Fitting a nanobody to a Roseovarius DUF3887 protein

An aspartate sits in a helical stretch of a DUF3887 domain-containing protein from Roseovarius, with a glutamate next door and a set of strands nearby. This acidic spot was the target site for a 114-residue nanobody. All structures and binding outcomes here were predicted by computation, and none was measured.

The target sequence: MFRLFAALLSLLAVSLATPSTAQEPPESIFRDYEHMRSVMDDGMMNRKIVMLMRAFGASDEMTTEELQRLEAQVQALFPQPLETVEIVKSEKLGENWTREMYVYYSGIDYIYAFALFHTRPDAVIAVNFKFNTDPMALLAEF

The starting nanobody: DVQLQESGGGLVQAGGSLRLSCAASGSISDFYKMGWWRQAPGKEREFVARIIDGENTRLADSVKGRFTISIDSAENTLALQMNRLKPEDTAVYYCFARSYSRYWGQGTQVTVSS

Predicted complex (target, then binder):
């Protein structure tokens, strides 16, 4: 028995069938800097790359399969969680924009991340996010 | 209440060109990221290109060197210039725009005949 239920929830049937009228849940939006960093550090250190990249908006550019392959590659390169994080560089762009580079490591196993974000009174919007084992690829963003 | 509308699709012979446009209700400057995905029959959606802050672009490897994404400030539209089209570019092309949420257009068909 279907539904008029989909018609009572028919805005939902229309919503499920018509993505142009339904908004997807927010990505790239964090309560504040601490929240963004907590999500970033957990994802990077524990190599949870699918969740990390989606939290930073990768669904706009990558399929689930592409993210899964990327996660497998990172986990193969870093089979154990990374234990240390440092901010390598932090730079303001005007009053409310920041670009930062981070390093995550255990011993001599390094991986780097870069974030460009907009700080609003009620949120932090991550506009760009990348990671790479080559720090020069990320330093070029400065 | 954001509405996106694609235009410029159609039938073209291999080697030809098309220019797609995506118009938004309101100003496109309200979106920090815009882009294009495509879906061929029987296949999953595939990323094509995106532009951040009107300048920072990324294109899928399969279209690099052939497609260009840009903002047309005079027309208040996102554009995708598609050159040297191949039959494998045949798909419905969807525009998206990102602010707090992501919004999609309804799609425009591109058919490349050999």
């Amino acid at each position: 028995m279907f539904r008029l239920f989909a018609a009572l929830l028919s805005l939902l049937a229309v919503s499920l069938a018509t993505p142009s009228t339904a908004q997807e849940p927010p990505e790239s939006i964090f309560r504040d800097y601490e929240h963004m960093r907590s999500v970033m550090d957990d994802g990077m250190m524990n190599r949870k790359i699918v969740m990390l990249m989606r939290a930073f908006g990768a669904s706009d550019e990558m399929t689930t399969e592409e993210l899964q392959r990327l996660e497998a590659q990172v986990q193969a390169l870093f089979p154990q969680p990374l234990e240390t994080v440092e901010i390598v560089k932090s730079e303001k762009l005007g009053e409310n924009w920041t670009r930062e580079m981070y390093v995550y490591y255990s011993g001599i196993d390094y991986i780097y991340a870069f974030a460009l974000f907009h700080t609003r009174p009620d949120a932090v919007i991550a506009v760009n996010f990348k990671f790479n084992t080559d720090p020069m690829a990320l330093l070029a963003e400065f | 209440d954001v509405q996106l509308q694609e235009s410029g699709g159609g039938l073209v012979q291999a080697g030809g060109s098309l220019r797609l446009s995506c118009a938004a209700s309101g100003s496109i400057s309200d979106f920090y990221k815009m882009g294009w995905w495509r879906q061929a029959p029987g296949k999953e959606r595939e990323f094509v290109a995106r532009i951040i802050d009107g300048e920072n672009t990324r294109l899928a490897d399969s279209v690099k060197g052939r497609f260009t994404i840009s903002i047309d400030s005079a027309e208040n539209t996102l554009a995708l210039q598609m050159n040297r089209l191949k039959p494998e570019d045949t798909a419905v092309y969807y525009c998206f725009a990102r602010s707090y949420s992501r919004y999609w257009g309804q799609g425009t068909q591109v058919t490349v005949s050999s």

Residues are numbered sequentially along each chain, without an antibody scheme. The aspartate was the target's D60, and the glutamate E61. At the start, the binder's K33, R98 and R102 formed salt bridges with D60, while K33, R50 and R58 paired with E61. Framework residue W37 hydrogen-bonded to the backbone of D60. A script chose the edits, and each step was compared with the reference, meaning the best design so far.

Step one was R58K+S101M. Per the model, the pair probably did not alter affinity. In CDR2, lysine preserved the salt bridge to target E61, as another long, positive side chain could. In CDR3, position 101 traded contact with target Q23 for a faint brush with E24. The starting design remained the reference.

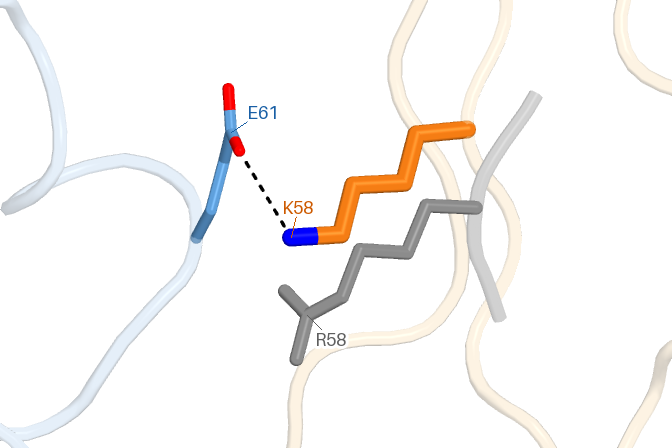
R58K beside target E61, with the old side chain gray, the new one orange and target residues blue. These views use one predicted model apiece and draw its polar contacts as dashes; the text counts only contacts that most of the models share.

Step two, S101E+R102Q, seemed in the prediction to disfavor complex formation. Binder R102 had made a salt bridge with target D60 and a hydrogen bond to the S59 backbone. Glutamine managed only a hydrogen bond to D60, and the new glutamate lost hold of Q23. Making CDR3 more negative near an acidic site plausibly hurt, though the edits were not separated.

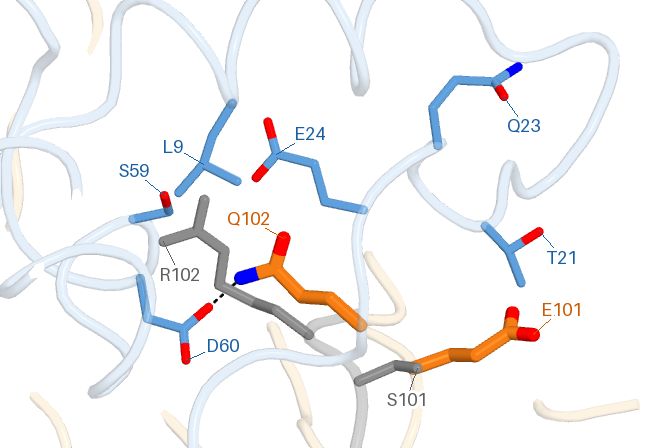
R102Q and S101E with target Q23, E24, S59 and D60.

In step three, the R58K+Y100V+S101M variant was predicted to be as good a binder as the reference. The lysine again paired with target E61. In CDR3, valine rested against P26, which the tyrosine had only grazed along with I29, and methionine made glancing contacts around E24. The edits were not kept.

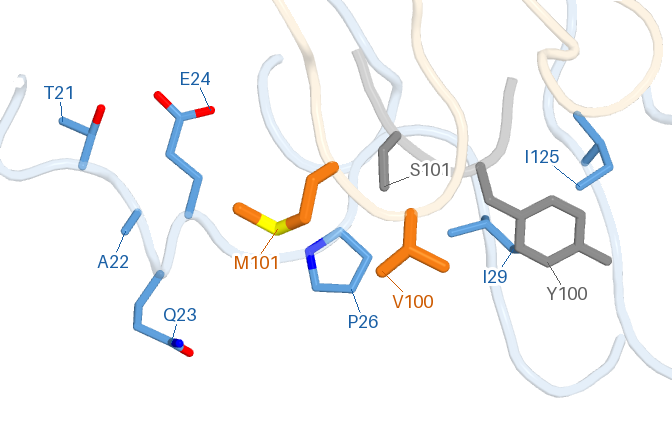
Y100V and S101M with target E24, P26 and I29.

Step four tried Y100V+S101M, which by the model's estimate left affinity unchanged. Neither new side chain held a consistent contact, suggesting that these CDR3 positions contributed little in the starting design. Since step three fared the same, R58K also looked neutral.

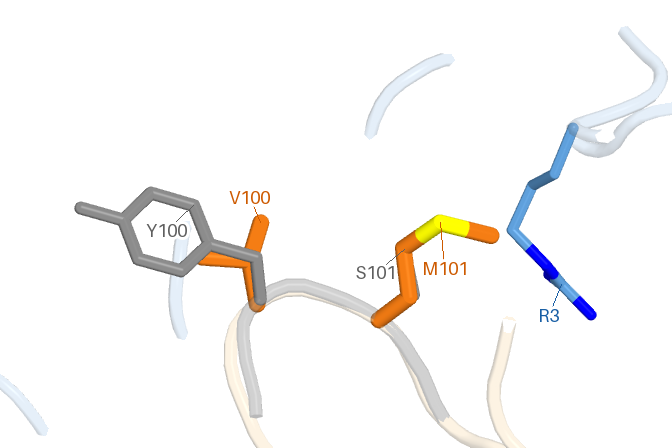
Y100V and S101M with target R3, the old binder overlaid on the new pose.

Step five, D53P+E55F+R58K, was predicted to favor complex formation strongly. All three edits lay in CDR2. Binder E55 had had no stable partner, whereas phenylalanine settled onto target L93, W97 and L116, a hydrophobic patch on the strands. The binder repositioned and its I52 gained contact with N128. Position 53 stayed out of contact, and K58 kept the E61 salt bridge. Covering the patch was the likeliest explanation, although removing acidic residues or stiffening the loop with proline may have helped. This became the reference.

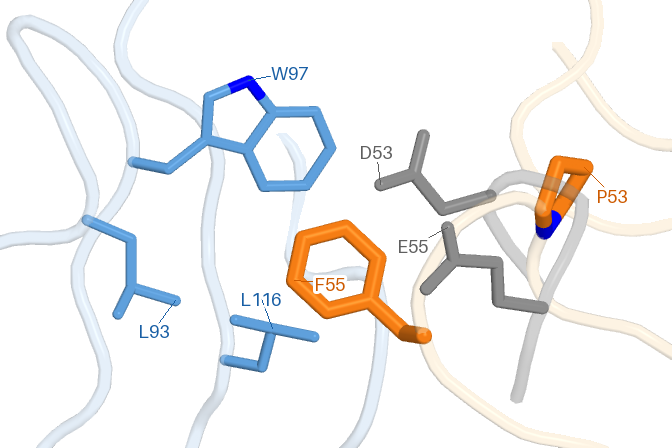
E55F and D53P with target L93, W97 and L116, the old binder overlaid on the new pose.

In step six, the K33R variant was a better predicted binder than the reference. This CDR1 lysine had bridged target D60 and E61. Arginine gave up E61 but kept D60, adding hydrogen bonds to S28 and the backbone of A126 and V127. Its broad guanidinium group can donate hydrogen bonds in several directions, which probably let it tie helix, loop and strand together. K33R was carried forward.

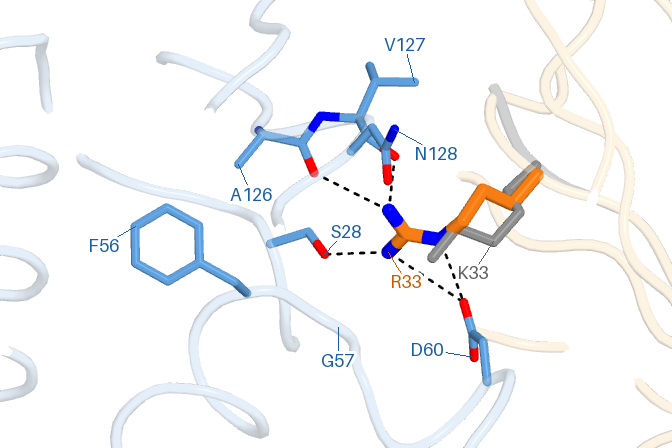
K33R with target S28, D60, A126 and V127.

Step seven was R33K+F55I+R98S. Per the model, it probably lowered affinity sharply, and no reliable complex emerged. The edits reversed the previous step, removed the ring from the target's hydrophobic patch and took away binder R98, which had paired with target E27 and D60. The damage could not be assigned to any one of them.

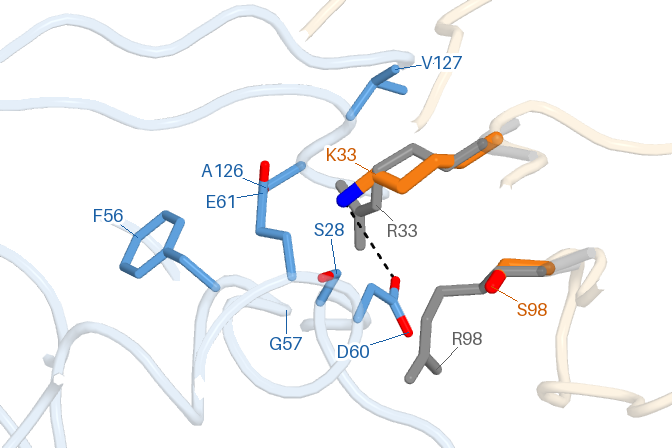
R33K and R98S with target S28, D60, A126 and V127.

Step eight, Y32S, seemed to disfavor the modelled complex. The CDR1 tyrosine had lain across target W97, I125 and V127, while serine reached only V127. Neighboring binder R33 picked up contacts as the binder moved, but these apparently could not make up for the lost nonpolar surface.

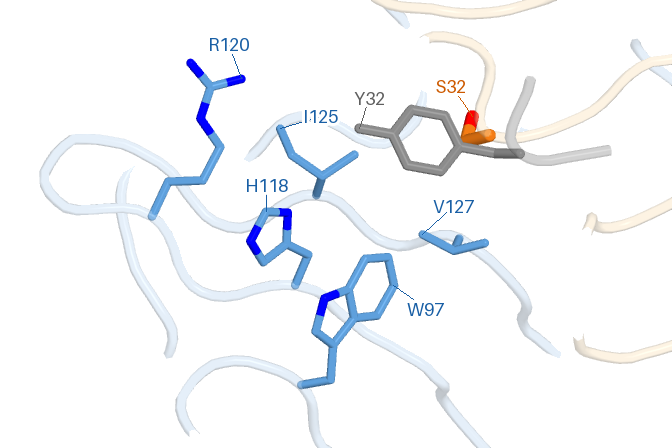
Y32S with target W97, I125 and V127.

In step nine, the Y32V variant was predicted to bind worse than the reference. Of the tyrosine's partners, valine retained only target I125, and binder F55 slipped off L93. Taken with the serine result, this suggested that position 32 needed the reach of a large side chain as well as hydrophobic character.

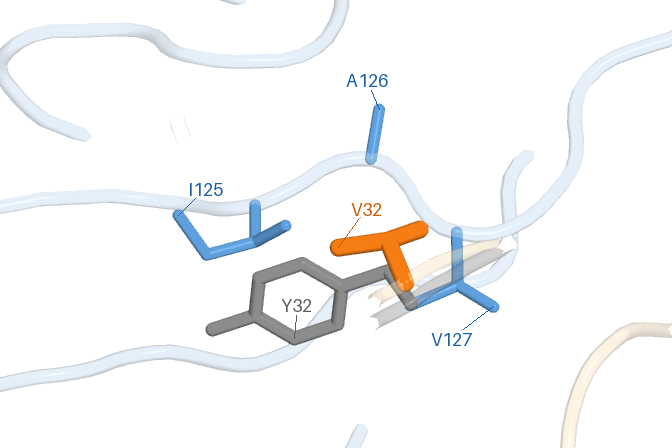
Y32V with target I125 and V127, the old binder overlaid on the new pose.

Step ten, F55H+S101G, probably reduced affinity, according to the model. Histidine still met target W97 and L116 but lost L93, and position 101 had no lasting contact before or after. A smaller, more polar ring likely suited the patch less well, though glycine could also have loosened CDR3.

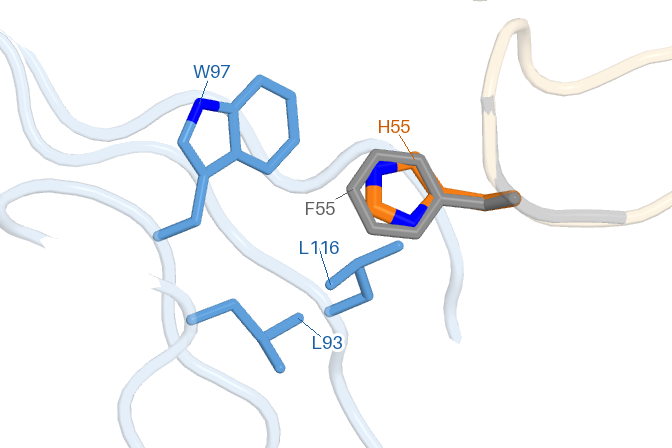
F55H with target L93, W97 and L116.

Step eleven, F55E+K58F, appeared to disfavor the predicted complex heavily. Glutamate at 55 touched only target L116, giving up L93 and W97. Phenylalanine at 58 still lay against E61 but could not form the salt bridge. The pair put a charge beside a hydrophobic surface and a nonpolar ring beside a charge, and either may have been costly.

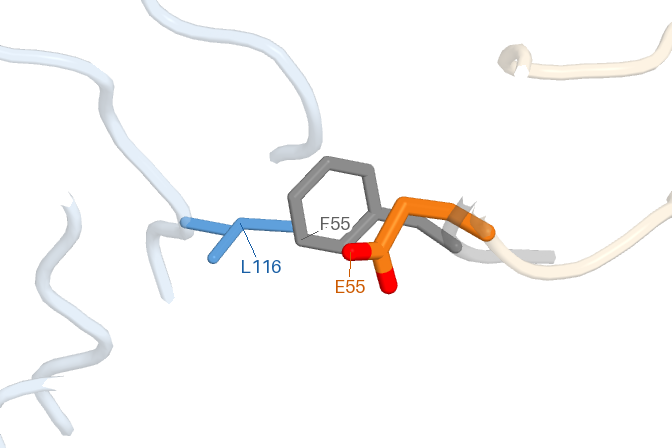
F55E with target L116, the old binder overlaid on the new pose.

In step twelve, the R33F+Y100W+R102H variant was expected to be a far worse binder, and the model could not place it with confidence. Both replaced arginines had formed salt bridges with target D60, a role that phenylalanine cannot fill and mostly neutral histidine fills poorly. Binder Y100 had only skimmed P26, so the arginines were the more obvious suspects.

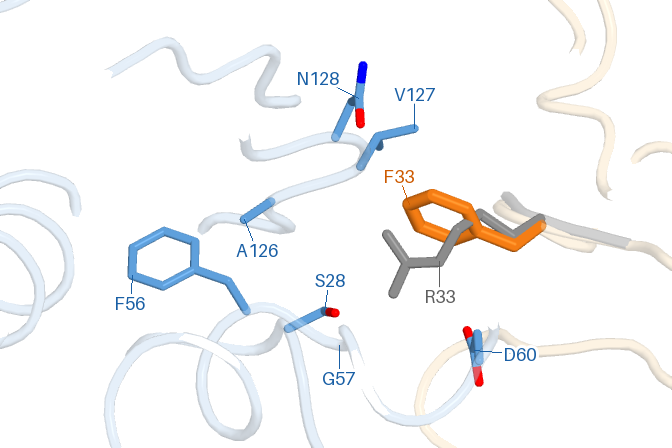
R33F with target S28, D60, A126 and V127, the variant overlaid on the earlier pose.

Step thirteen, R33D+F55W+Y103L, cut predicted affinity steeply and again gave no trustworthy pose. Aspartate put a negative charge where binder R33 had paired with target D60, inviting repulsion. Binder Y103 had had no regular contact. Whether tryptophan could fit the hydrophobic patch remained open, since the charge reversal might have masked its effect.

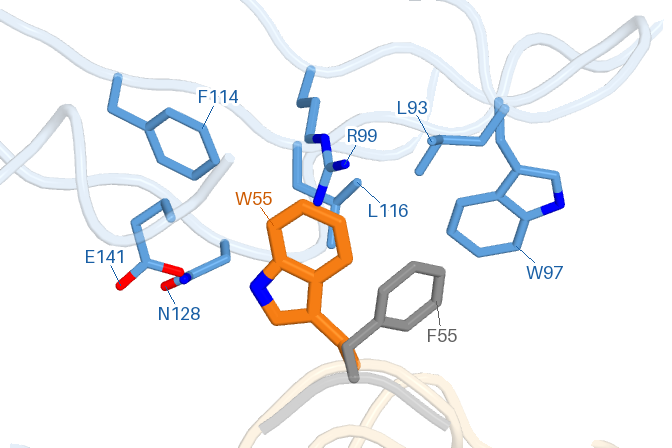
F55W with target L93, W97 and L116, the variant overlaid on the earlier pose.

Step fourteen, I52N+R102M, seemed to make the modelled complex much less favorable. Methionine stayed against target D60 but lost the arginine's salt bridge and its hydrogen bond to the S59 backbone. In CDR2, asparagine gained a hydrogen bond to the V127 backbone but lost isoleucine's contact with N128, and binder F55 came off L93. The lost charge at 102 echoed step two, though again it was not tested alone.

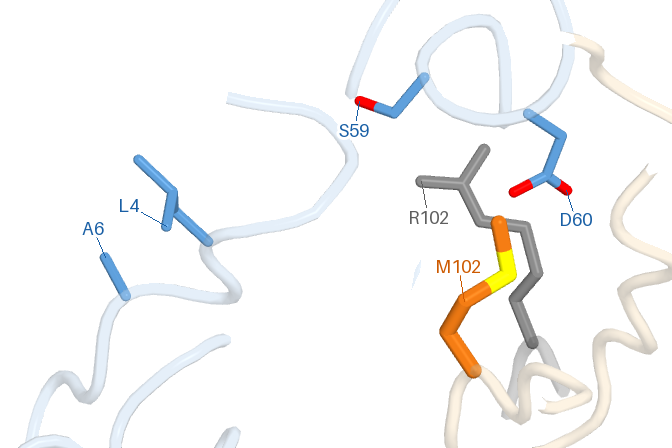
R102M with target S59 and D60.

In step fifteen, the K58Y+R98Y variant was computed to be a better binder than the reference. Y58 exchanged the salt bridge with target E61 for hydrogen bonds to N128 and E141. Y98 gave up salt bridges with E27 and D60, instead resting on S28 and hydrogen-bonding to the E27 backbone. As the binder shifted, its Y32 gained a hydrogen bond to H118. With binder R33 and R102 still at D60, broader contact may have been worth more than extra charge. Both edits entered the reference.

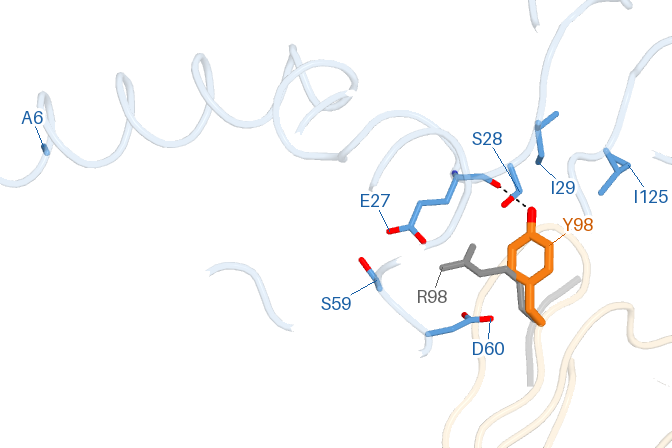
R98Y with target E27, S28 and D60.

Step sixteen was R33Y+I52V. Per the model, it probably lowered affinity greatly, leaving no dependable pose. Tyrosine could supply neither the arginine's charge for target D60 nor its fan of hydrogen bonds, and valine shortened the side chain that had touched N128. The change at 33 was the more drastic and the likelier cause.

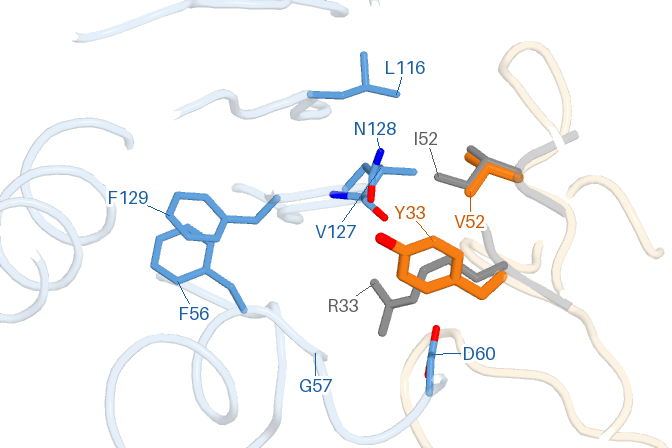
R33Y and I52V with target D60, V127 and N128, the variant overlaid on the earlier pose.

Step seventeen, Y100R, was predicted to disfavor complex formation strongly. By now binder Y100 nestled against target I29, R120 and I125 and hydrogen-bonded to R120. Arginine kept I29 and found a salt bridge with D122, but brought its positive charge close to R120. Binder Y58 also lost its hydrogen bonds. Repulsion and poorer packing probably both counted, at a position that had seemed unimportant in the early poses.

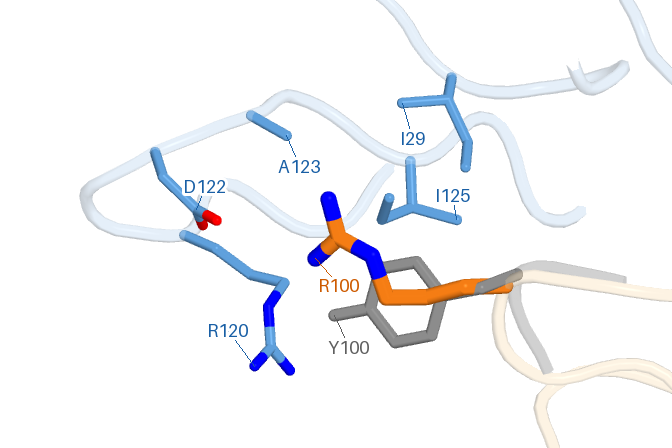
Y100R with target I29, R120, D122 and I125.

In step eighteen, the Y98F variant was predicted to bind about as well as the reference. Phenylalanine lost the hydrogen bond to the target's E27 backbone, stayed on S28 and added contact with I125, while other contacts rearranged. The hydroxyl therefore looked dispensable. The reference kept its tyrosine.

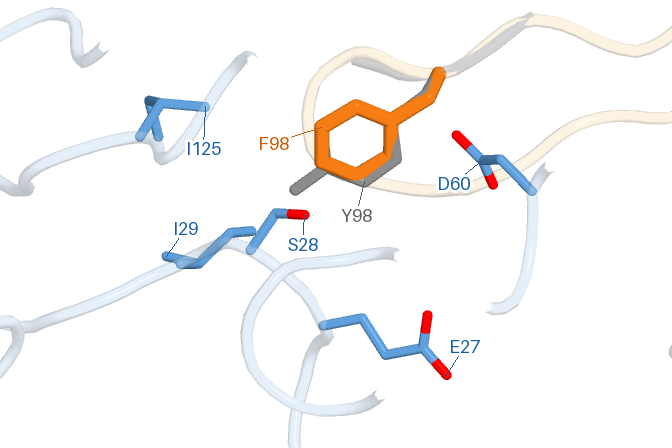
Y98F with target E27, S28 and I125, the old binder overlaid on the new pose.

The best design overall came from step fifteen and differed from the start by K33R+D53P+E55F+R58Y+R98Y. It was predicted to bind far better than the starting nanobody, with a confidently modelled interface.

The final sequence: DVQLQESGGGLVQAGGSLRLSCAASGSISDFYRMGWWRQAPGKEREFVARIIPGFNTYLADSVKGRFTISIDSAENTLALQMNRLKPEDTAVYYCFAYSYSRYWGQGTQVTVSS

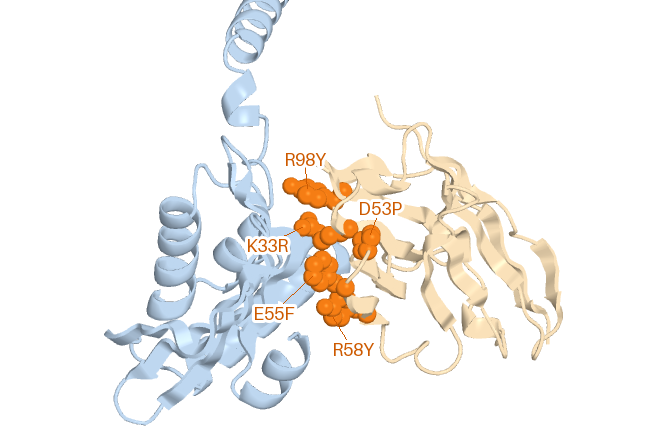
The final complex, with the target pale blue, the binder pale orange and side chains that differ from the start as orange spheres.

The predictions favored a binder that met the target's acidic center with well-placed arginines. Binder R33 paired with D60 while reaching S28 and the strand backbone, R102 paired with D60 and E27, and R50 with E61. The unedited W37, F47 and F96 lay against the same acidic pair. Every variant that replaced R33 or R102 fared worse, although each carried other edits too.

Around that center, the predictions favored aromatic side chains: phenylalanine at binder position 55 on target L93, W97 and L116, tyrosine at 32 across W97, H118, I125 and V127, and tyrosine at 100 against I29, R120 and I125. Tyrosine at 58 offered hydrogen bonds to N128 and E141, while either tyrosine or phenylalanine served at 98. The changes to avoid, by these predictions, were small side chains at 32, polar or charged ones at 55, loss of positive charge at 33 or 102, and a positive charge at 100 beside the target's R120.